# Designing a Helical Binder Against a DED Domain: Side Chains at the Interface

The target is a DED domain-containing protein from Bdelloidea, and the binder is a small designed protein built from helices.

Target sequence: MMEPMNRCRSILLQVQERLSDDDRKKLHFLVGDIIPRGLRDDPSIGGTLNLLEALFDRGKISSQDFSYLIEVFETIDCSDAANRLRGIYWYLFTITQSYQIYIWNI

Starting design: SKVLKLLIKAIKLAIKKGKIGPKSLKQFKKGQKIMKNVFKLGKKYMKEGDEEEKEKIAKEMIKLILTFAKEMGISEDDEDVKELKKQ

In silico complex, binder last:
């Protein structure tokens, strides 16, 4: 299994692939106040990957909580990205809860 | 044990919801909160020494698991839901 950071990056790559040029512009506009201006003003594919990493570095995204990013995608009507990220997040939550049963049964 | 069976049933229902997927962040957060409370009660059950109090906790867990199924849109005809209602 990959390290938690690498798993998070893999998830963000999959989600970013579903964004159109217009979606990236909206994303950068919506979160622009909490990231460096250079990243805000570069909605290229590479710029968006750097933006997502900046959100991670600032604690807005983690392998444990994608709620902020899901809300952002819902706000800009990126339904496909939002739906996919919700599904992945639900799966991770379910695994985490089921692990509790394993620990308690030992 | 009774509590372990209830926790497994809660996870089975969560897996069933995963195949459909939460429809919104609101539904996701409702399901997450209920499931966390189910597991919190499960932990309380395991620490409890009094059998009468354990039974009260188990009954509350069953109610929460049924609420979870309803809020997640799982059919009342679901076999796990029907089995829980018989308790």
């Amino acid at each position: 299994m990959m390290e938690p950071m690498n798993r998070c990056r893999s998830i963000l790559l999959q989600v970013q692939e579903r964004l159109s040029d217009d979606d990236r512009k909206k994303l950068h506009f919506l979160v622009g106040d909490i990231i460096p201006r250079g990243l805000r003003d570069d909605p290229s594919i590479g710029g968006t990957l750097n933006l997502l990493e900046a959100l991670f570095d600032r604690g807005k995204i983690s392998s444990q909580d994608f709620s902020y990013l899901i809300e952002v995608f819902e706000t800009i009507d990126c339904s496909d990205a939002a739906n996919r990220l919700r599904g992945i997040y639900w799966y991770l939550f379910t695994i985490t809860q089921s692990y509790q049963i394993y620990i308690w049964n030992i | 044990s009774k509590v372990l069976k209830l926790l497994i049933k809660a996870i089975k229902l969560a897996i069933k919801k995963g195949k459909i997927g939460p429809k919104s962040l609101k539904q996701f957060k409702k399901g997450q909160k209920i499931m966390k409370n189910v597991f919190k009660l499960g932990k309380k059950y395991m620490k409890e020494g009094d059998e009468e109090e354990k039974e009260k906790i188990a009954k509350e867990m069953i109610k929460l698991i049924l609420t979870f199924a309803k809020e997640m849109g799982i059919s009342e005809d679901d076999e796990d839901v029907k089995e829980l209602k018989k308790q």

Every structure and outcome here is computed, not measured: a structure prediction model's score for the interface decides how each design ranks, and no laboratory assay is involved.

## Helix 1, helix 2 and the loop between them

The first mutant carries three mutations: p.Pro22Gln in the loop between helices 1 and 2, and p.Leu25Phe and p.Phe39Tyr in helix 2. It ranks far lower than the starting design, which remains the parent, meaning the best design so far. In the parent, the backbone of binder Pro22 hydrogen-bonds to target Arg86 while its ring rests on Trp90. Leu25 sits against Ser67, Ile70 and Glu71, and Phe39 against Gln97, Gln100, Ile101 and Trp104. The mutant has no reliably predicted placement, so its contacts cannot be read. Tyr39 may contribute by bringing a polar hydroxyl to a largely greasy contact, but the three mutations cannot be separated.

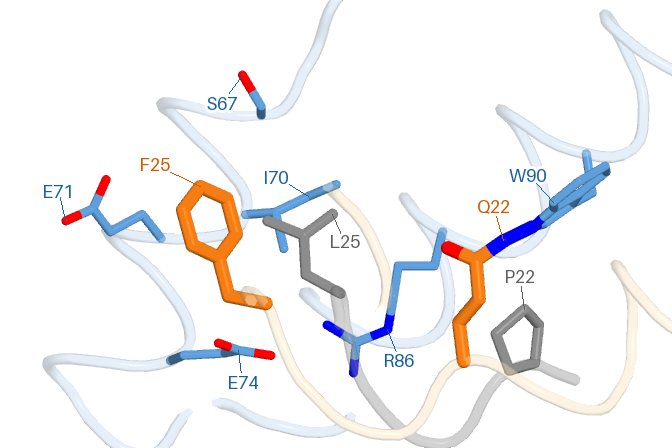
Close-up of p.Pro22Gln and p.Leu25Phe, with the old side chains in gray, the new ones in orange, and target residues Ser67, Ile70, Glu71, Glu74, Arg86 and Trp90 in blue. Throughout, dashed lines are the polar contacts of just the one model drawn; some don't hold up in repeat predictions, and the text doesn't count them.

The next mutant has a single mutation, p.Ile8Arg, in helix 1. It ranks higher and becomes the parent. Binder Ile8 only grazes target Ile101, whereas Arg8 lies firmly against it. The likely reason is reach: Arg has a much longer side chain than Ile, and its carbon chain can cover a greasy neighbor. Because nothing else changes, the predicted gain belongs to this mutation.

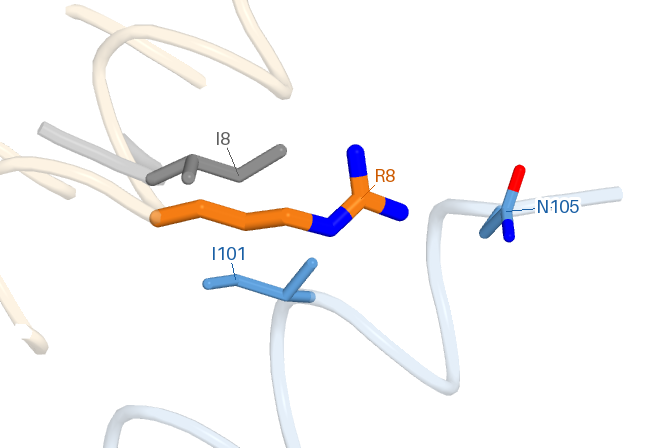
Close-up of p.Ile8Arg beside target residues Ile101 and Asn105.

On the Arg8 parent, p.Ile20Lys at the end of helix 1 is combined with p.Leu25Ile in helix 2. The pair is expected to hurt affinity severely, and the parent stays. In the parent, Ile20 and target Gly87 are joined backbone to backbone by a hydrogen bond, and Leu25 nestles against Ser67 and Ile70. The model cannot place the mutant with confidence, so the fate of these contacts is unknown. Leu and Ile are equally greasy but differently branched, so a poorer fit at position 25 is possible; the charge of Lys20 is an equally open suspect.

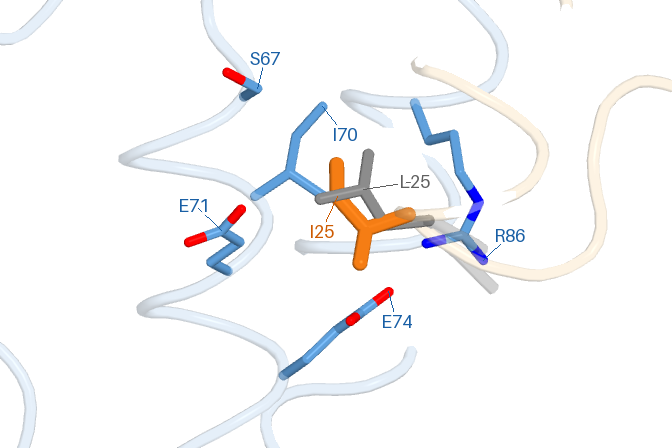
Close-up of p.Leu25Ile with target residues Ser67, Ile70, Glu71, Glu74 and Arg86.

Helix 2 is also the site of p.Phe39Ala, tested alone. This mutant is predicted to bind far more weakly, and the parent is kept. Phe39 spans target Gln97, Gln100, Ile101 and Trp104, and Ala39 leaves the model without a trustworthy pose. Ala lacks the aromatic ring and most of the bulk that fill this site, which probably explains the drop. As the only change, it makes position 39 a clear predicted anchor.

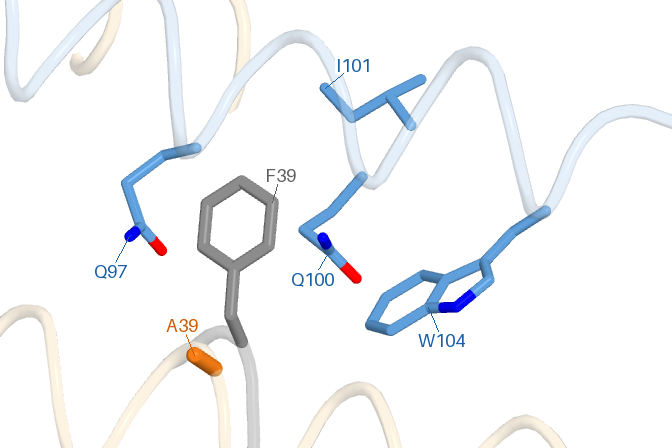
Close-up of p.Phe39Ala, laid onto the earlier design's pose, with target residues Gln97, Gln100, Ile101 and Trp104.

## Helix 1 along the target's Trp90 to Trp104 stretch

Two helix 1 mutations come next, p.Ile11Val and p.Ala14Gln. Together they leave the ranking essentially unchanged, so the parent is not replaced. The binder nevertheless settles differently. Ile11 touches target Thr94, Gln97 and Ser98, while Val11 meets Trp90, Tyr91 and Thr94. Ala14 rests on Trp90 and hydrogen-bonds to it through its backbone; Gln14 merely brushes Arg86 and Gly87. Elsewhere, binder Val3 gains Ile101 and Ile106 and Leu4 gains Ser98, but Leu7 loses Trp104, Pro22 loses Trp90 and Gln32 loses Phe93. The gains and losses may roughly cancel.

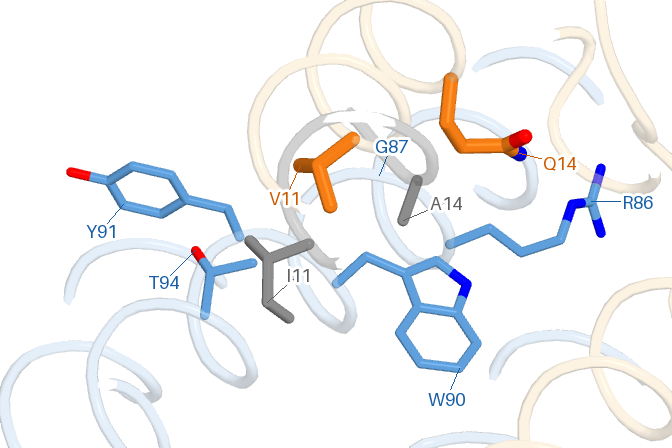
Close-up of p.Ile11Val and p.Ala14Gln, with the old binder laid onto the new pose, near target residues Arg86, Gly87, Trp90, Tyr91 and Thr94.

The following mutant combines p.Arg8Ile, p.Lys17Met and p.Ile20Lys, all in helix 1. It ranks far below the parent, which carries on. Arg8 lies against target Ile101, Lys17 covers Trp90, and Ile20 shares its backbone hydrogen bond with Gly87, but none of these can be traced in the mutant, whose pose is unreliable. The starting design also has Ile8 and is placed well, so that reversal alone is unlikely to explain so large a fall. Lys20 has now appeared in two such mutants, though never by itself.

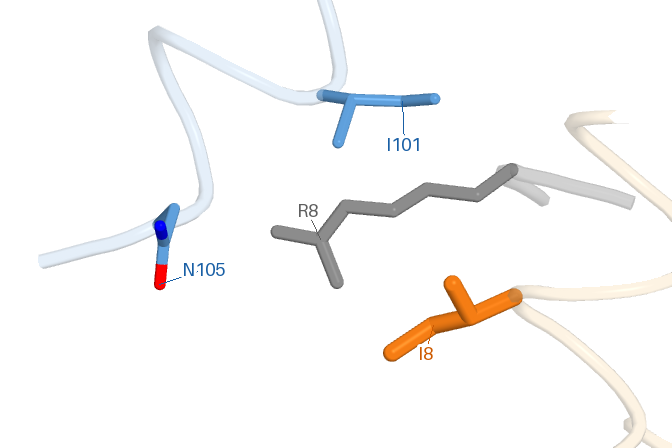
Close-up of p.Arg8Ile, laid onto the earlier design's pose, with target residues Ile101 and Asn105.

In another mutant, p.Leu7His in helix 1 joins p.Leu25Glu in helix 2. The combination is expected to reduce affinity sharply, and the parent remains. Leu7 sits against target Ile101 and Trp104, and Leu25 against Ser67 and Ile70. No dependable arrangement emerges for the mutant. A plausible inference is that Glu25 sets a negative charge where a greasy side chain meets Ile70, but His7 changes at the same time and may share the blame.

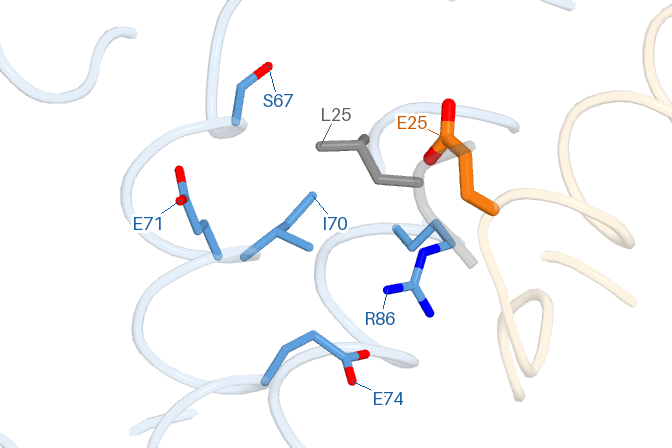
Close-up of p.Leu25Glu with target residues Ser67, Ile70, Glu71, Glu74 and Arg86.

Helix 1 then takes p.Ala14Ile, p.Ile15Val and p.Lys19Met together. This mutant ranks far lower, leaving the parent in place. Ala14 has both its backbone hydrogen bond and its contact with target Trp90, Ile15 touches Thr94, and Lys19 only skims Gly87. The model gives no firm position for the replacements. Ile14 may be troublesome because it adds bulk beside Trp90 without adding any polar group, yet the result cannot be assigned to one mutation.

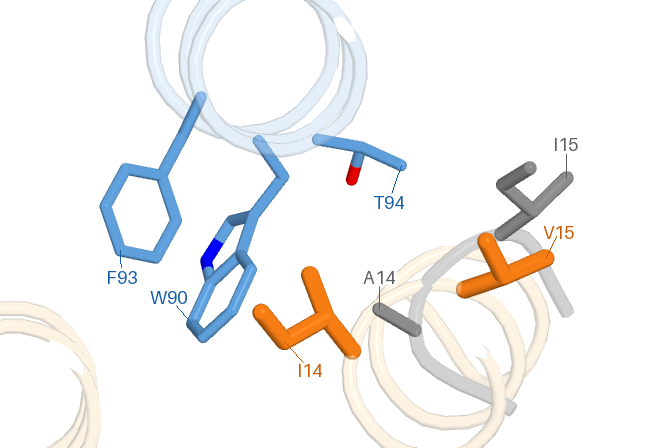
Close-up of p.Ala14Ile and p.Ile15Val with target residues Trp90, Phe93 and Thr94.

## The surface around Tyr89 and Trp90

Two helix 1 mutations, p.Arg8Lys and p.Ala14Gln, are now paired with p.Phe28Leu in helix 2. The trio is predicted to bind much more weakly, and the parent is retained. Arg8 contacts target Ile101, Ala14 engages Trp90, and Phe28 lies across Tyr89 and Trp90. The mutant's own contacts stay unresolved. Gln14 appears earlier in a mutant that holds level, so it is not an obvious culprit. Leu28 is shorter than Phe and may cover the two aromatic residues less well, but Lys8 cannot be excluded.

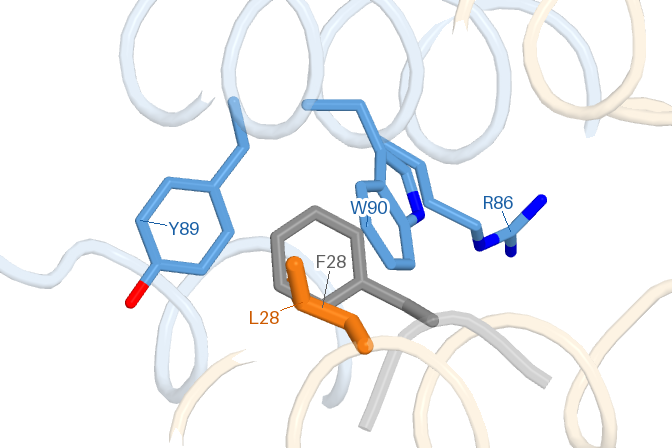
Close-up of p.Phe28Leu with target residues Arg86, Tyr89 and Trp90.

The next set is p.Leu4Met and p.Leu7Asp in helix 1, with p.Gly21Ser in the loop. It ranks far lower, and the parent does not change. Leu4 rests on target Asn105, Leu7 on Ile101 and Trp104, while Gly21 has only slight contact with Gly87 and Trp90. The mutant lacks a credible pose to compare. Asp7 would put a negative charge against a greasy patch, a likely though unproven source of the trouble.

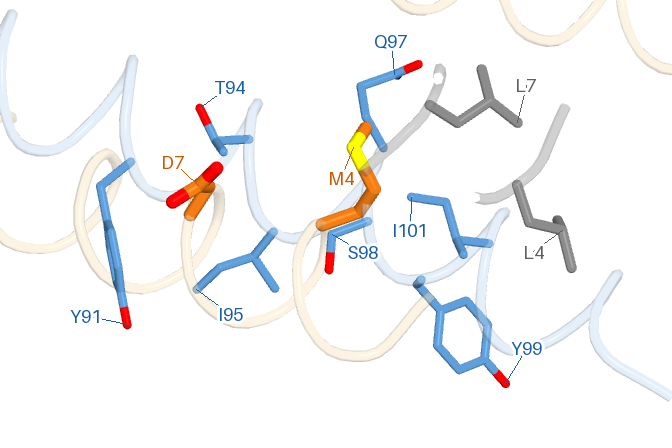
Close-up of p.Leu4Met and p.Leu7Asp, laid onto the earlier design's pose, with target residues Tyr91, Thr94, Ile95, Gln97, Ser98, Tyr99 and Ile101.

Helix 3 receives one mutation, p.Met72Phe. It makes no real difference to the ranking, and the parent stays. Met72 touches target Trp90, and so does Phe72. Both side chains are large and greasy, which probably lets either one serve here.

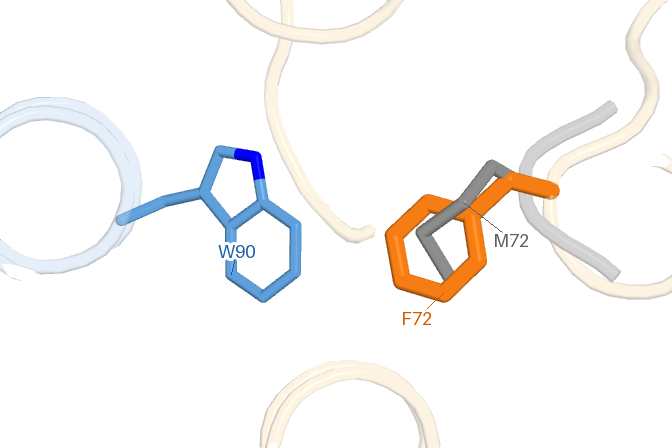
Close-up of p.Met72Phe with target residue Trp90.

Three mutations then arrive together: p.Ile11Val in helix 1, p.Pro22Phe in the loop and p.Phe28Met in helix 2. The mutant is expected to enhance affinity and becomes the new parent. Val11 now meets target Gln97 and Ile101. Phe22 keeps the backbone hydrogen bond to Arg86 and the contact with Trp90, and Met28 holds Tyr89 and Trp90 while adding Arg86. In exchange, Lys23 gives up its backbone hydrogen bond to Arg86, and Met72 leaves Trp90. The broad aromatic ring of Phe22 may suit Trp90 better than Pro does, but the gain belongs to the set.

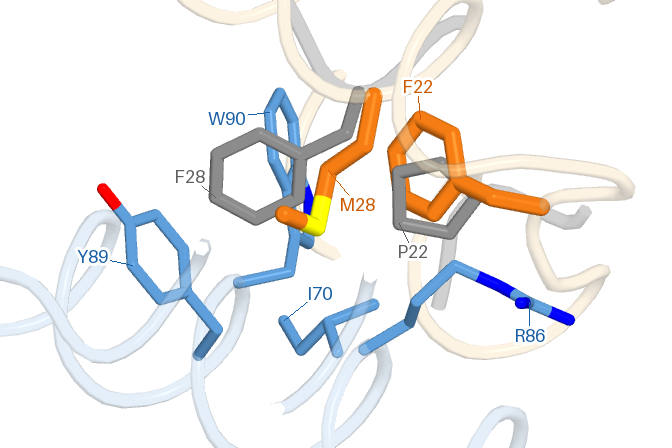
Close-up of p.Pro22Phe and p.Phe28Met with target residues Ile70, Arg86, Tyr89 and Trp90.

## Helix 2 and its neighbors, from Tyr89 to Trp104

From this parent, p.Met28Phe restores the earlier residue in helix 2 and p.Gln32His changes another one nearby. The pair ranks far lower, so the parent holds its place. On paper the new contacts look respectable: Phe28 keeps target Arg86, Tyr89 and Trp90 and adds Ile70, while His32 keeps Phe93 and gains both contact and a hydrogen bond with Tyr89. Leu4 also reaches Trp104. Against that, Phe22 loses its backbone hydrogen bond to Arg86, Leu25 loses Ser67 and Phe39 loses Gln100. These changes do not clearly explain so large a drop.

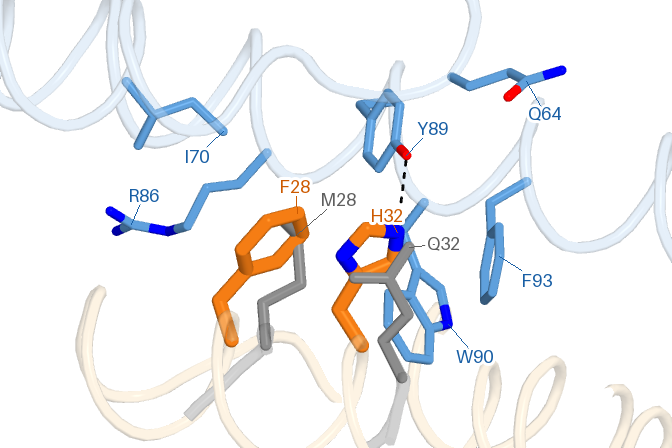
Close-up of p.Met28Phe and p.Gln32His with target residues Gln64, Ile70, Arg86, Tyr89, Trp90 and Phe93.

Next, p.Ala14Gln returns in helix 1, this time with p.Ser24Asn in the loop. The mutant ranks higher and takes over as parent. Gln14 retains the backbone hydrogen bond to target Trp90 and the contact with it, then adds hydrogen bonds to Thr94 and Gln97. Asn24, like Ser24, only grazes Glu74 and Arg86. Binder Gln32 also gains contact and a hydrogen bond with Tyr89, although Val11 loses Gln97 and Phe39 loses Gln100. The polar amide of Gln14 matches its polar neighbors, a reasonable explanation for the gain, but Asn24 is not tested separately.

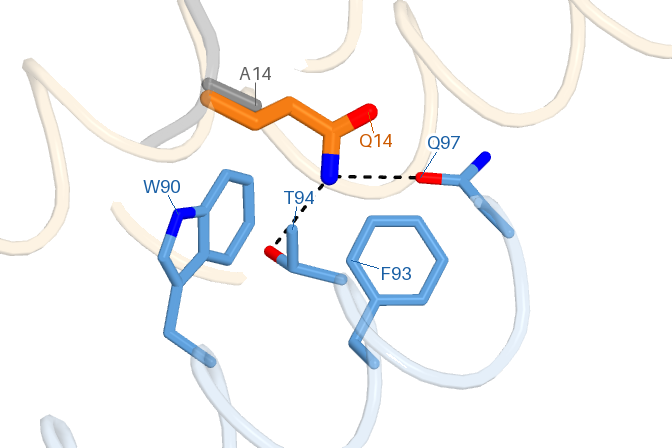
Close-up of p.Ala14Gln with target residues Trp90, Phe93, Thr94 and Gln97.

Another mutant joins p.Leu4Met in helix 1 to p.Lys36Trp in helix 2. It ranks level with the parent, which is therefore kept. Leu4 touches target Asn105, while Met4 turns to Trp104. Lys36 lies against Phe93, but Trp36 scarcely meets Phe93 and Gln97. Binder Lys29 gains a salt bridge with Asp65, which may offset the weaker contact at position 36.

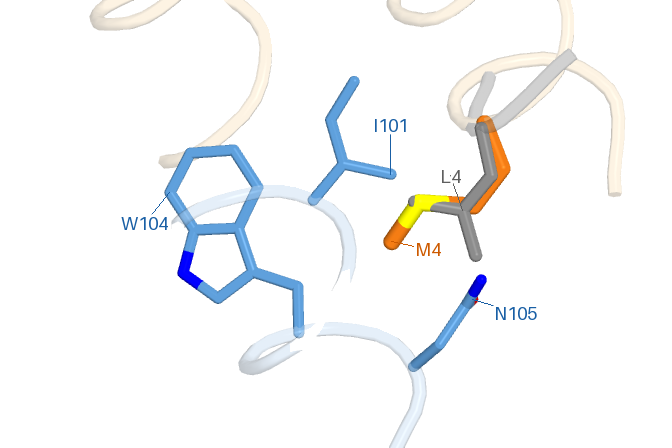
Close-up of p.Leu4Met with target residues Ile101, Trp104 and Asn105.

The mutations p.Arg8Met in helix 1 and p.Met28Tyr and p.Phe39Met in helix 2 are combined next. They are predicted to bind more weakly, and the parent stays. Met8 has only a light touch on target Ile101, where Arg8 has a fuller one. Tyr28 keeps Arg86, Tyr89 and Trp90 and adds a hydrogen bond to the backbone of Tyr89; Met39 keeps Phe39's contacts and adds Gln100. However, Lys29 and Gln32 both lose hydrogen bonds to Tyr89, and Gln32 loses its contact there too. Those lost polar links may outweigh the gains, with no single mutation to blame.

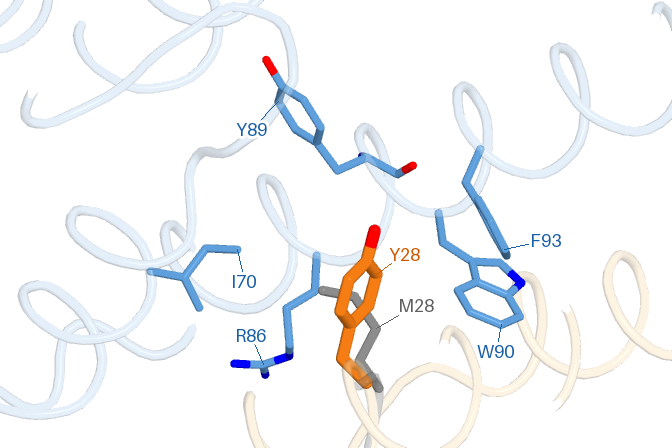
Close-up of p.Met28Tyr with target residues Ile70, Arg86, Tyr89, Trp90 and Phe93.

The same three positions change again as p.Arg8Glu, p.Met28Asp and p.Phe39Val. This mutant ranks far lower and does not displace the parent. Arg8 sits on target Ile101, Met28 on Arg86, Tyr89 and Trp90, and Phe39 on Gln97, Ile101 and Trp104. The mutant's placement is too uncertain to show what replaces them. Val39 is smaller than Phe and has no ring, so a poorly filled site is a fair inference, in line with the Ala39 mutant; the two new acidic residues may also contribute.

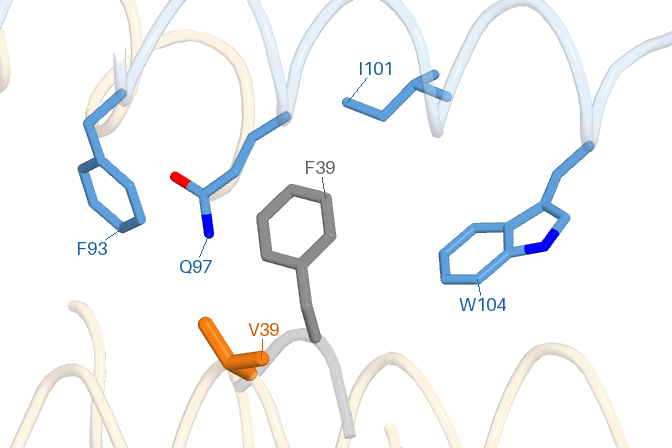
Close-up of p.Phe39Val, laid onto the earlier design's pose, with target residues Phe93, Gln97, Ile101 and Trp104.

## The complete interface

The best design overall is the parent that emerges with Gln14 and Asn24. It differs from the start by p.Ile8Arg, p.Ile11Val, p.Ala14Gln, p.Pro22Phe, p.Ser24Asn and p.Phe28Met, and it ranks far higher, with a confidently predicted interface.

Final design: SKVLKLLRKAVKLQIKKGKIGFKNLKQMKKGQKIMKNVFKLGKKYMKEGDEEEKEKIAKEMIKLILTFAKEMGISEDDEDVKELKKQ

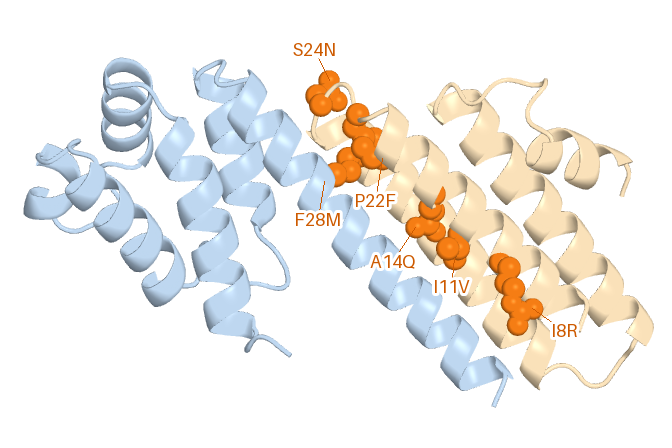
The whole final complex, with the target in pale blue, the binder in pale orange, and the side chains that differ from the start as orange spheres.

## What this target wants from a binder

The predictions favor a greasy core with polar contacts placed around it. The firmest lesson is binder position 39, where Phe meets target Gln97, Ile101 and Trp104. Ala alone is expected to hurt badly, and Tyr, Met and Val appear only in mutants that rank lower. Position 8 favors Arg against Ile101, a gain seen in isolation.

Other lessons are less certain because mutations come together. Leu at positions 7 and 25 looks worth keeping: His or Asp at 7, and Phe, Ile or Glu at 25, all occur in mutants that fall far. Position 22 favors a greasy side chain near Trp90, with Phe in the best design and Gln in a poor one. Position 28 favors Met beside Arg86, Tyr89 and Trp90. Phe serves there in earlier parents, while Leu, Tyr and Asp appear only in weaker-ranked sets.

At position 14, Gln can hydrogen-bond to Thr94 and Gln97, but its outcome varies with its companions, so its value seems to depend on the pose. Position 72 tolerates Met or Phe, and positions 4 and 36 accept a joint change without a shift in rank. What the predictions advise against is shrinking Phe39, and, more tentatively, placing acidic residues at positions 7, 25 or 28 or Lys at position 20.